Mutating an antibody Fv against a UspA family protein

The target is a nucleotide-binding universal stress protein of the UspA family, from Actinomycetota. Its binding site consists mainly of a loop and the helix that follows it.

Target sequence: MNEQEHPGPIVVGIDGSVRSVEALRWAADMARLTGAEVHAVTAWEVPVTIMLVPSYTEADYAREARAVLDRAVAEVQESAADVKIEKHLVQQRPALVLGERAENAQMLVLGSHGRGDLPGMHLGSTASYCVHHAPCPVVVVRGRPA

Starting Fv: VH: EVKLEESGGGLVQPGGSMKLSCAASGFTFSDASMDWVRQSPEKGLEWVAEISPKQFGSAIHYAESVKGRFTVSRDDSKSSVYLQMNSLRAEDTGIYYCSGAKFYYWGQGTLVTVSA VL: QVVLTQSPGIMSASPGEKVTITCSASSSVSYMYWFQQKPGTSPKLWIYSTSKLVSGVPARFRGSGSGTSYSLTISRMEAEDAATYYCQQRESPEITFGGGTKLEIK

Predicted complex (target, then binder):
Amino acid sequence: MNEQEHPGPIVVGIDGSVRSVEALRWAADMARLTGAEVHAVTAWEVPVTIMLVPSYTEADYAREARAVLDRAVAEVQESAADVKIEKHLVQQRPALVLGERAENAQMLVLGSHGRGDLPGMHLGSTASYCVHHAPCPVVVVRGRPA
Amino acid sequence: EVKLEESGGGLVQPGGSMKLSCAASGFTFSDASMDWVRQSPEKGLEWVAEISPKQFGSAIHYAESVKGRFTVSRDDSKSSVYLQMNSLRAEDTGIYYCSGAKFYYWGQGTLVTVSA
Amino acid sequence: QVVLTQSPGIMSASPGEKVTITCSASSSVSYMYWFQQKPGTSPKLWIYSTSKLVSGVPARFRGSGSGTSYSLTISRMEAEDAATYYCQQRESPEITFGGGTKLEIK
């Protein structure tokens, strides 16, 4: 009957945090087992409140976000050369981008916390939102307890 | 008034090491990407290294010619950026500029001479 | 790496002449940046995002281009415009400058 012959991609949220890189590594290991592609997604925005000088533009912030994504993928790709990791840089709020991408994803993989989360939170705001609203299975990757 | 002041340049033998410092004031240092750019008569302006703000993971890029030999770092509490230069070569000779906020602010430069 | 080739390397212009300096990129970029440098001084950002003038830059300057071909134009050369001009791209991981164009006054 209607079998899944081509599983959707594994979508991973990347914000440069240690947990997001760990999430990408976990996703690469899973992709090796399932034959899926990995979509590494970094969402970014221009800071609303402060502009340093007029010549520090949207393109400059995009470069900084690109660097975050490129570094995370390069670090993981060293041990996962056989896995196809597609990089996606999107100017948008993280939870919105990840929710949209999850519609056709095999699963969504996230670190338990991101860069903007407060110390001591049990689950970061992006991960919490996705666990409650994503239209696909969500995997939250935790670090080892201190 | 914005000020970037480089220090630490001088004469050094090939294979030697040197650390440059750049002290910044007059802008929100912790929000700005910082760069090192060098200049020589032979090569003109040559970008060396970039270090982005902490909010972007303090991402670092190097020119291929210095990768593995140079290390850029920043200390936001001191509004300072540093360039550690190891295994120096004659072709590293030049004026080293500290530049900030995507090349809008520039220091006066510090001369580095690598000669036997 | 994106290699930027400026043309000409050196040129002279009389006061009032139109000046055009070109910058060719080895691969397509979205924006080009221009710097002015006078002897004994640090470079100054002059034109950003291809066509936008930094505050204080005279209106006779214009930046234009797209893809792999960019230019800086001075509609009427002034003596104070004598300087070396550098183009820059900052889209690739390695930020690169052009080799410079030395503009002299006749």
């Amino acid at each position: 009957m209607n079998e899944q012959e081509h599983p959707g991609p594994i979508v991973v949220g990347i914000d440069g945090s240690v947990r997001s890189v760990e999430a990408l590594r976990w996703a690469a290991d899973m992709a090796r087992l399932t034959g899926a592609e990995v979509h590494a997604v970094t969402a970014w925005e221009v800071p609303v409140t402060i502009m340093l000088v007029p010549s520090y533009t949207e393109a400059d912030y995009a470069r900084e976000a690109r660097a975050v994504l490129d570094r995370a993928v390069a670090e993981v790709q060293e041990s996962a050369a056989d896995v196809k990791i597609e990089k996606h840089l999107v100017q948008q709020r993280p939870a919105l981008v990840l929710g949209e991408r999850a519609e056709n994803a095999q699963m969504l993989v996230l670190g338990s916390h991101g860069r903007g989360d407060l110390p001591g939170m049990h689950l970061g705001s992006t991960a919490s939102y996705c666990v409650h609203h994503a239209p696909c299975p969500v995997v939250v990757v935790r670090g080892r307890p201190a | 008034e914005v000020k970037l002041e480089e220090s630490g340049g001088g004469l050094v033998q090939p294979g030697g090491s040197m650390k440059l410092s750049c002290a910044a004031s007059g802008f929100t240092f912790s929000d700005a990407s910082m760069d090192w750019v060098r200049q020589s008569p032979e090569k003109g302006l040559e970008w060396v290294a970039e270090i982005s703000p902490k909010q972007f993971g303090s991402a670092i890029h190097y020119a291929e010619s210095v990768k593995g030999r140079f290390t850029v770092s920043r200390d936001d509490s001191k509004s300072s950026v540093y360039l550690q230069m190891n295994s120096l070569r004659a072709e590293d000779t030049g004026i080293y500029y500290c530049s900030g906020a995507k090349f809008y602010y520039w220091g006066q430069g510090t001369l580095v001479t690598v000669s036997a | 790496q994106v290699v930027l080739t400026q043309s000409p390397g050196i040129m002279s212009a009389s006061p009032g002449e139109k000046v055009t300096i070109t910058c060719s990129a080895s691969s397509s970029v979205s924006y080009m940046y221009w710097f002015q440098q006078k002897p004994g001084t640090s470079p100054k950002l002059w034109i950003y995002s291809t066509s936008k003038l930094v505050s204080g830059v005279p209106a006779r300057f214009r930046g234009s281009g797209s893809g792999t071909s960019y230019s800086l134009t001075i509609s009427r050369m002034e003596a104070e415009d004598a300087a070396t001009y550098y183009c820059q791209q900052r889209e690739s991981p390695e930020i690169t400058f052009g080799g410079g164009t030395k503009l002299e006054i006749k």

All structures and outcomes here come from comparing computed interfaces, not from measurement. HC and LC mark the binder's heavy and light chains, and residues with neither label belong to the target. Numbering runs sequentially along each chain rather than following an antibody scheme. Each design is made from the baseline, the best design so far.

1. Should I prioritize HC Asp31Leu/Phe56His/Ala101Leu/Tyr104Ile? In the starting Fv, HC Asp31 touches Leu52, HC Phe56 lies against Tyr61 and Glu64, HC Ala101 meets Tyr56, and HC Tyr104 meets Val53. Prediction: No, binding falls sharply. The pose shifts: HC His56 hydrogen-bonds to Glu64, HC Leu101 and HC Ile104 settle on Ser55, and HC Leu31 finds no lasting partner. A new salt bridge from HC Lys102 to Asp60 apparently cannot make up for lost hydrophobic packing around Val53.

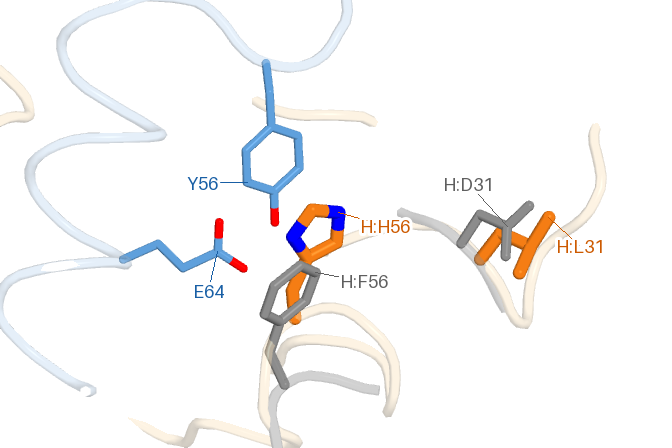
HC Phe56His/Asp31Leu near Tyr56 and Glu64, with the old binder laid onto the new pose, old side chains gray, new ones orange and target residues blue. Throughout, dashed lines are the polar contacts of just the one model drawn; some don't hold up in repeat predictions, and the text doesn't count them.

2. What, is the effect of HC Asp31Thr/Ala32Gly/Lys54Leu/Tyr104Arg? HC Asp31 and HC Tyr104 contact Leu52 and Val53 respectively, HC Ala32 grazes Leu52 and Tyr56, and HC Lys54 just reaches Arg115. Prediction: Negative, strongly so. No reliable pose emerges, so contacts cannot explain the drop, though a charged arginine may suit nonpolar Val53 poorly.

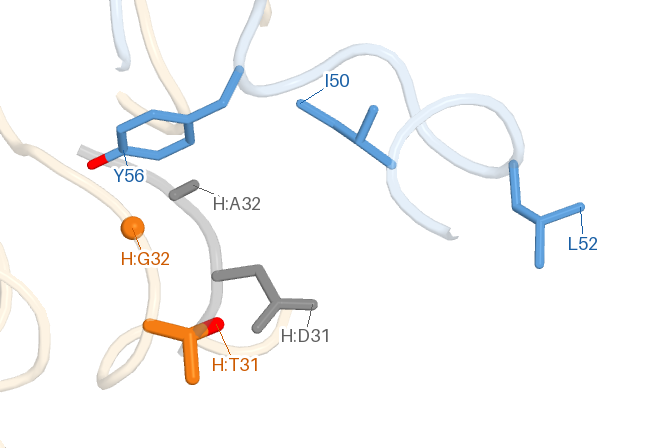
HC Asp31Thr/Ala32Gly beside Ile50, Leu52 and Tyr56.

3. How does predicted affinity change with HC Phe56Val and LC Tyr31Phe/Ile95Trp? HC Phe56 rests on Tyr61 and Glu64, LC Tyr31 on Ala59, and LC Ile95 on Arg63. Prediction: It falls steeply. The Fv's placement becomes uncertain. Valine may be too short to replace the ring against the helix, and tryptophan may crowd Arg63.

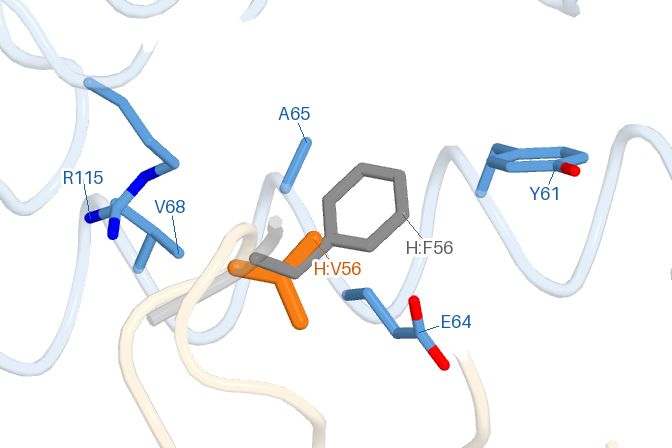
HC Phe56Val with Tyr61, Glu64, Ala65 and Val68.

4. Compared with the baseline, does modelled binding improve with HC Ser33Thr/Glu50Asn and LC Tyr48Lys/Ser49Ile? HC Ser33 has a backbone hydrogen bond with Tyr56, and HC Glu50 a salt bridge with Arg63. LC Tyr48 covers Pro54, Ser55 and Thr57, which LC Ser49 also skims. Prediction: No, binding declines greatly. There is no dependable pose to inspect, but removing both a charge pair and an aromatic surface is plausibly costly.

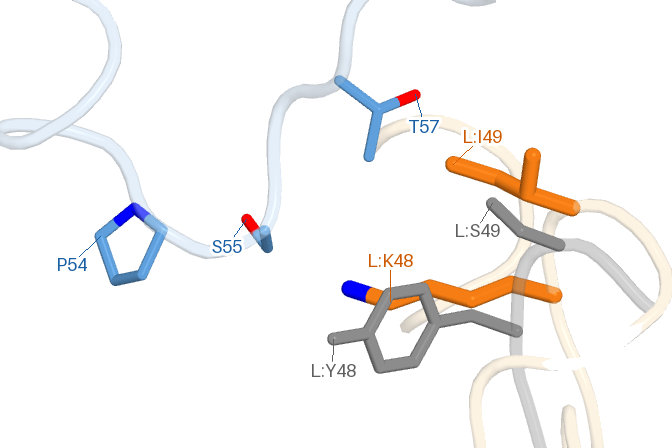
LC Tyr48Lys/Ser49Ile beside Pro54, Ser55 and Thr57.

5. Is predicted binding lost or gained with HC Ser52Thr/Gln55Lys and LC Ser92Ile? HC Ser52 sits against Glu64, HC Gln55 brushes Arg115, and LC Ser92 has a backbone hydrogen bond with Arg63. Prediction: Much of it is lost. The complex is too uncertain to show why. Branched side chains might fit poorly against the helix, or lysine might repel Arg115.

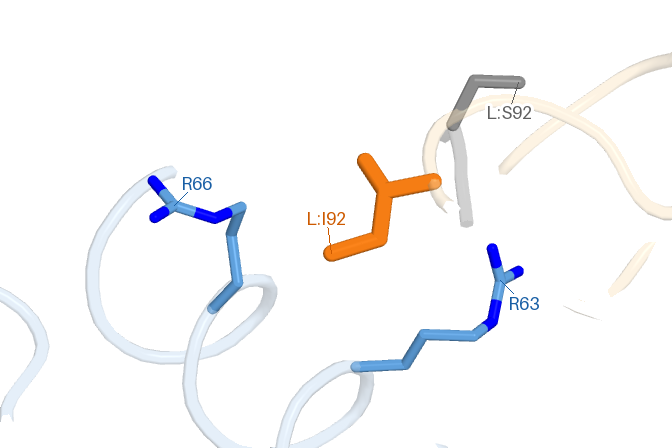
LC Ser92Ile near Arg63 and Arg66.

6. Which is predicted to bind more tightly, the baseline or the design with HC Ser52Gly/Gly57Glu/Ala101Met and LC Ser49Asp? HC Ser52 contacts Glu64 and HC Ala101 contacts Tyr56. HC Gly57 lies at the edge of Arg71 and Arg115, and LC Ser49 at the edge of Thr57. Prediction: The baseline, by far. The mutant has no trustworthy pose. Both larger residues tried at HC 101 accompany steep drops, so space beside Tyr56 may be limited, although neither is tested alone.

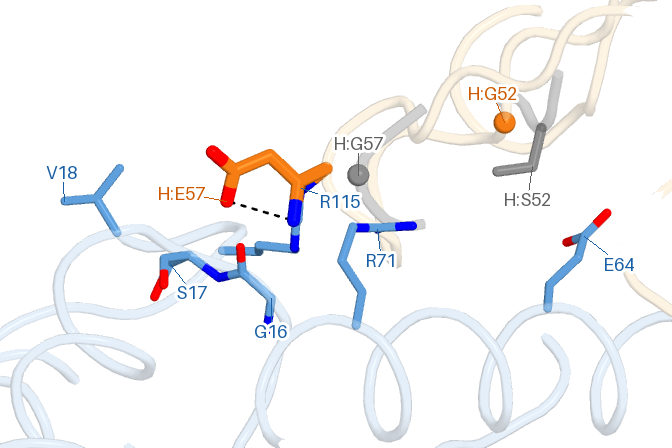
HC Gly57Glu/Ser52Gly with Gly16, Glu64, Arg71 and Arg115.

7. Should I prioritize HC Ala59Met with LC Tyr48Phe/Ser49Leu/Ser92Arg? HC Ala59 touches Ala67, LC Tyr48 covers Pro54, Ser55 and Thr57, LC Ser49 skims Thr57, and LC Ser92 shares a backbone hydrogen bond with Arg63. Prediction: Yes, binding rises, and this becomes the baseline. HC Met59 stretches across Ala67, Val68 and Arg71, and LC Leu49 presses against Thr57. LC Phe48 and LC Arg92 keep their predecessors' contacts. Elsewhere, HC Asp31 picks up Pro47, Thr49 and Tyr61, while HC His61 leaves Ala67 and LC Ile95 leaves Arg63. Longer nonpolar side chains probably fill unused space, but no single mutation can take the credit.

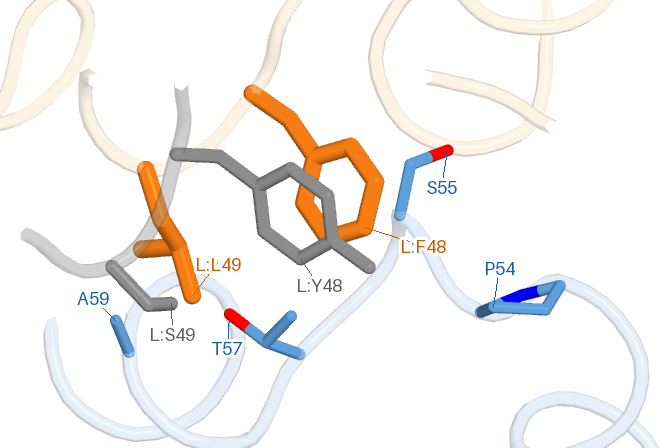
LC Tyr48Phe/Ser49Leu with Pro54, Ser55, Thr57 and Ala59.

8. What is the effect of HC Thr28Pro/Gly57Lys and LC Phe48Tyr? HC Thr28 contacts Thr49, HC Gly57 scarcely reaches Asp15 and Arg115, and LC Phe48 covers Pro54, Ser55 and Thr57. Prediction: Positive, and all three mutations join the baseline. HC Lys57 forms a salt bridge with Asp15 and lies along Gly16 and Arg115, HC Pro28 meets Met51, and the restored LC Tyr48 covers the same patch. LC Ile95 regains Arg63, while HC Asp31 loses its recent contacts. The added charge pair is a plausible contributor, though it is not isolated.

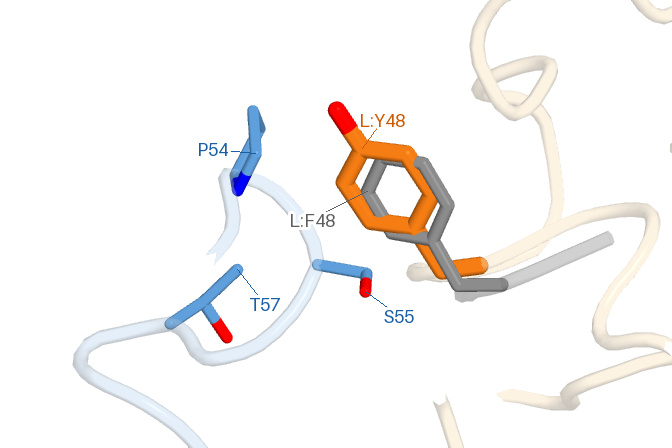
LC Phe48Tyr against Pro54, Ser55 and Thr57.

9. What happens to predicted affinity with HC Ser33Phe/Lys57Gly and LC Arg92Ser? HC Ser33 and LC Arg92 have backbone hydrogen bonds with Tyr56 and Arg63 respectively, and HC Lys57 pairs with Asp15. Prediction: It falls. HC Phe33 now leans on Asp60, Tyr61 and Glu64, but both hydrogen bonds and the salt bridge disappear, and the LC loses contacts with Pro54, Ser55 and Ala59. The new packing seems too little to compensate.

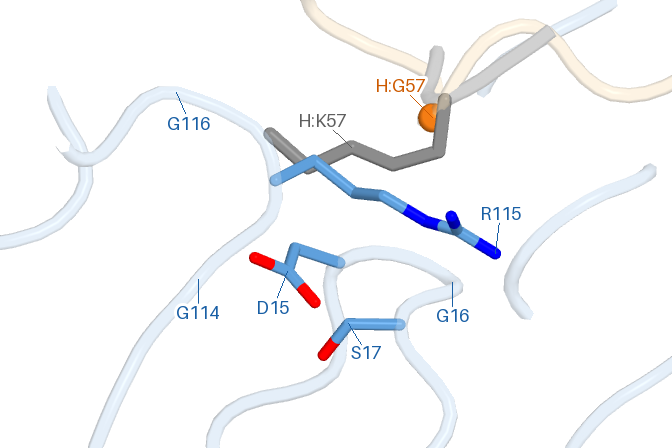
HC Lys57Gly near Asp15, Gly16 and Arg115.

10. Does modelled binding improve over the baseline with HC Phe56Val and LC Tyr33Ala/Leu49Ser/Arg90Leu? HC Phe56 spans Tyr61, Glu64, Ala65 and Val68. LC Tyr33 grazes Ala59 and Asp60, LC Leu49 meets Thr57, and LC Arg90 pairs with Asp60 while hydrogen-bonding to the Ser55 backbone. Prediction: No, binding declines severely. The Fv cannot be placed reliably, perhaps because it gives up a salt bridge and much packing surface at once.

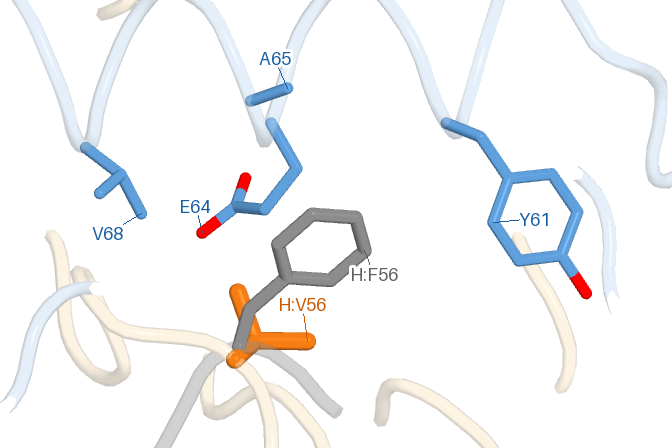
HC Phe56Val, overlaid on the baseline pose, with Tyr61, Glu64, Ala65 and Val68.

11. Is predicted binding lost or gained with HC Met59Arg/Lys102Arg and LC Leu49Ser? HC Met59 covers Ala67, Val68 and Arg71, HC Lys102 contacts Tyr56 and Asp60 close to the like-charged Arg63, and LC Leu49 meets Thr57. Prediction: Lost, to a large degree. The geometry is unresolved, but the new arginines could be repelled by Arg71 and Arg63, and serine offers Thr57 less surface.

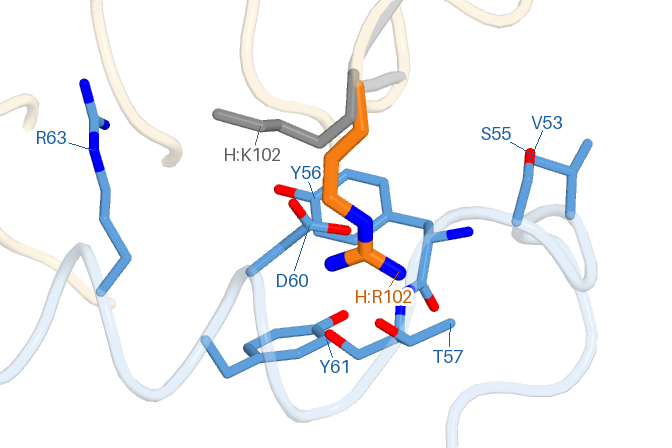
HC Lys102Arg, overlaid on the baseline pose, with Tyr56, Asp60 and Arg63.

12. Which is expected to bind more tightly, the baseline or the design with HC Ser33Asp/Ser52Val and LC Tyr48Asp? HC Ser33 bonds with Tyr56, HC Ser52 touches Glu64, and LC Tyr48 covers Pro54, Ser55 and Thr57. Prediction: The baseline, by a wide margin. No convincing arrangement is found. Extra acids may be unwelcome at a site containing Asp60 and Glu64, and aspartate is a poor substitute for a ring on proline.

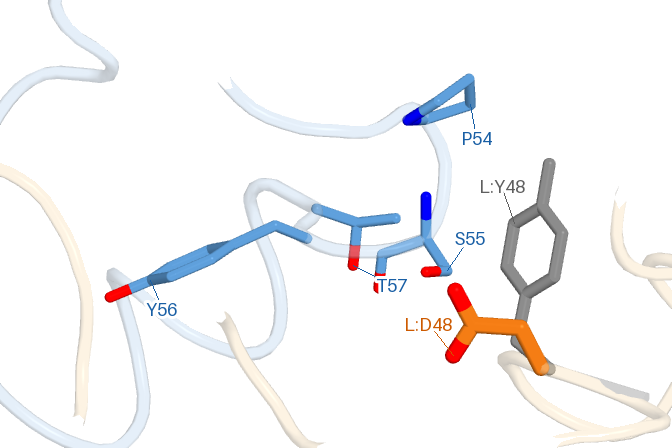
LC Tyr48Asp, overlaid on the baseline pose, with Pro54, Ser55, Tyr56 and Thr57.

13. Should I prioritize HC Ser52Gly/Lys102Ile with LC Arg92Thr? HC Ser52 touches Glu64, HC Lys102 lies on Tyr56 and Asp60 near Arg63, and LC Arg92 has a backbone hydrogen bond with Arg63. Prediction: No particular reason to; binding is about the same, and the baseline stays. HC Ile102 keeps the packing without the like charge, and HC Pro28 gains Thr49 and Ile50. HC Gly52 loses Glu64, however, and LC Thr92 and LC Pro93 make no hydrogen bond to Arg63. Gains and losses may cancel.

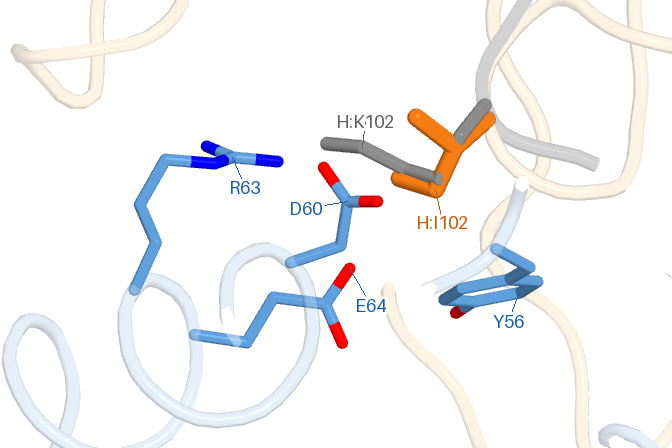
HC Lys102Ile among Tyr56, Asp60, Arg63 and Glu64.

14. What, is the effect of HC Ser33Gln/Phe56Trp/Tyr104Asp and LC Tyr48Lys? HC Ser33 bonds with Tyr56, HC Phe56 lies along the helix from Tyr61 to Val68, HC Tyr104 meets Val53, and LC Tyr48 covers Pro54, Ser55 and Thr57. Prediction: Negative, heavily so. The pose is too doubtful to read, but trading two tyrosines for charges probably undermines packing on the loop.

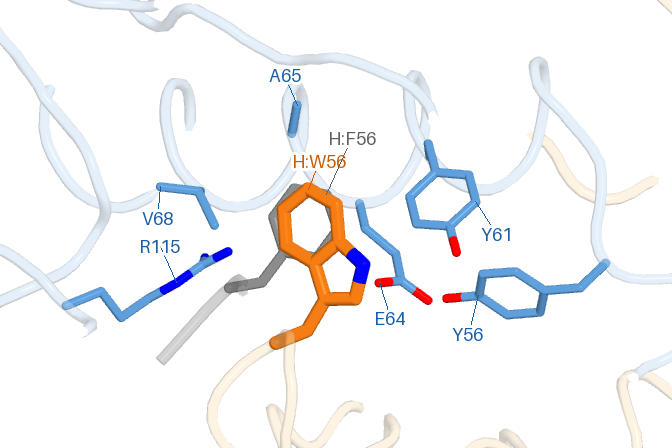
HC Phe56Trp with Tyr61, Glu64, Ala65 and Val68.

The best overall is design 8, predicted to bind far better than the start. It carries HC Thr28Pro/Gly57Lys/Ala59Met and LC Ser49Leu/Ser92Arg.

Final Fv: VH: EVKLEESGGGLVQPGGSMKLSCAASGFPFSDASMDWVRQSPEKGLEWVAEISPKQFKSMIHYAESVKGRFTVSRDDSKSSVYLQMNSLRAEDTGIYYCSGAKFYYWGQGTLVTVSA VL: QVVLTQSPGIMSASPGEKVTITCSASSSVSYMYWFQQKPGTSPKLWIYLTSKLVSGVPARFRGSGSGTSYSLTISRMEAEDAATYYCQQRERPEITFGGGTKLEIK

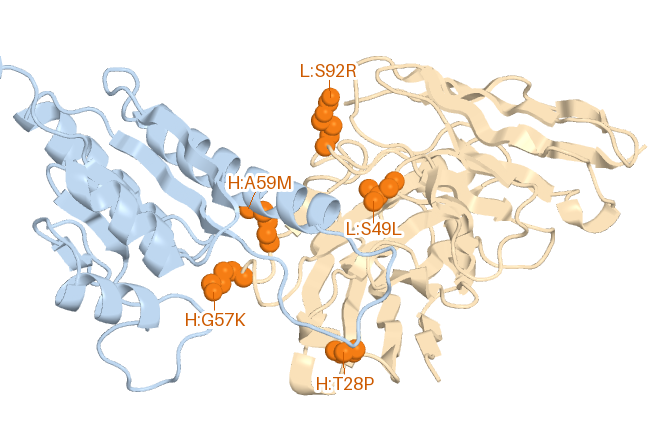
The final complex, with the target pale blue, the binder pale orange and side chains that differ from the start as orange spheres.

What does this target want from a binder? Every design changes several residues, so preferences at single positions are inferred. On the loop, the predictions favor aromatic rings at HC 104 and HC 105 against Val53 and at LC 48 against Pro54, leucine at LC 49 against Thr57, and small residues at HC 33 and HC 101 beside Tyr56. On the helix, they favor phenylalanine at HC 56 and a long nonpolar side chain at HC 59. They also favor three charge pairs: HC Glu50 with Arg63, LC Arg90 with Asp60, and HC Lys57 with Asp15.

HC 52, HC 102 and LC 92 allow some latitude, accepting glycine, isoleucine and threonine together. The predictions disfavor replacing the loop-facing rings with charges, substituting HC Phe56, enlarging HC Ser33 or HC Ala101, and removing the salt bridges.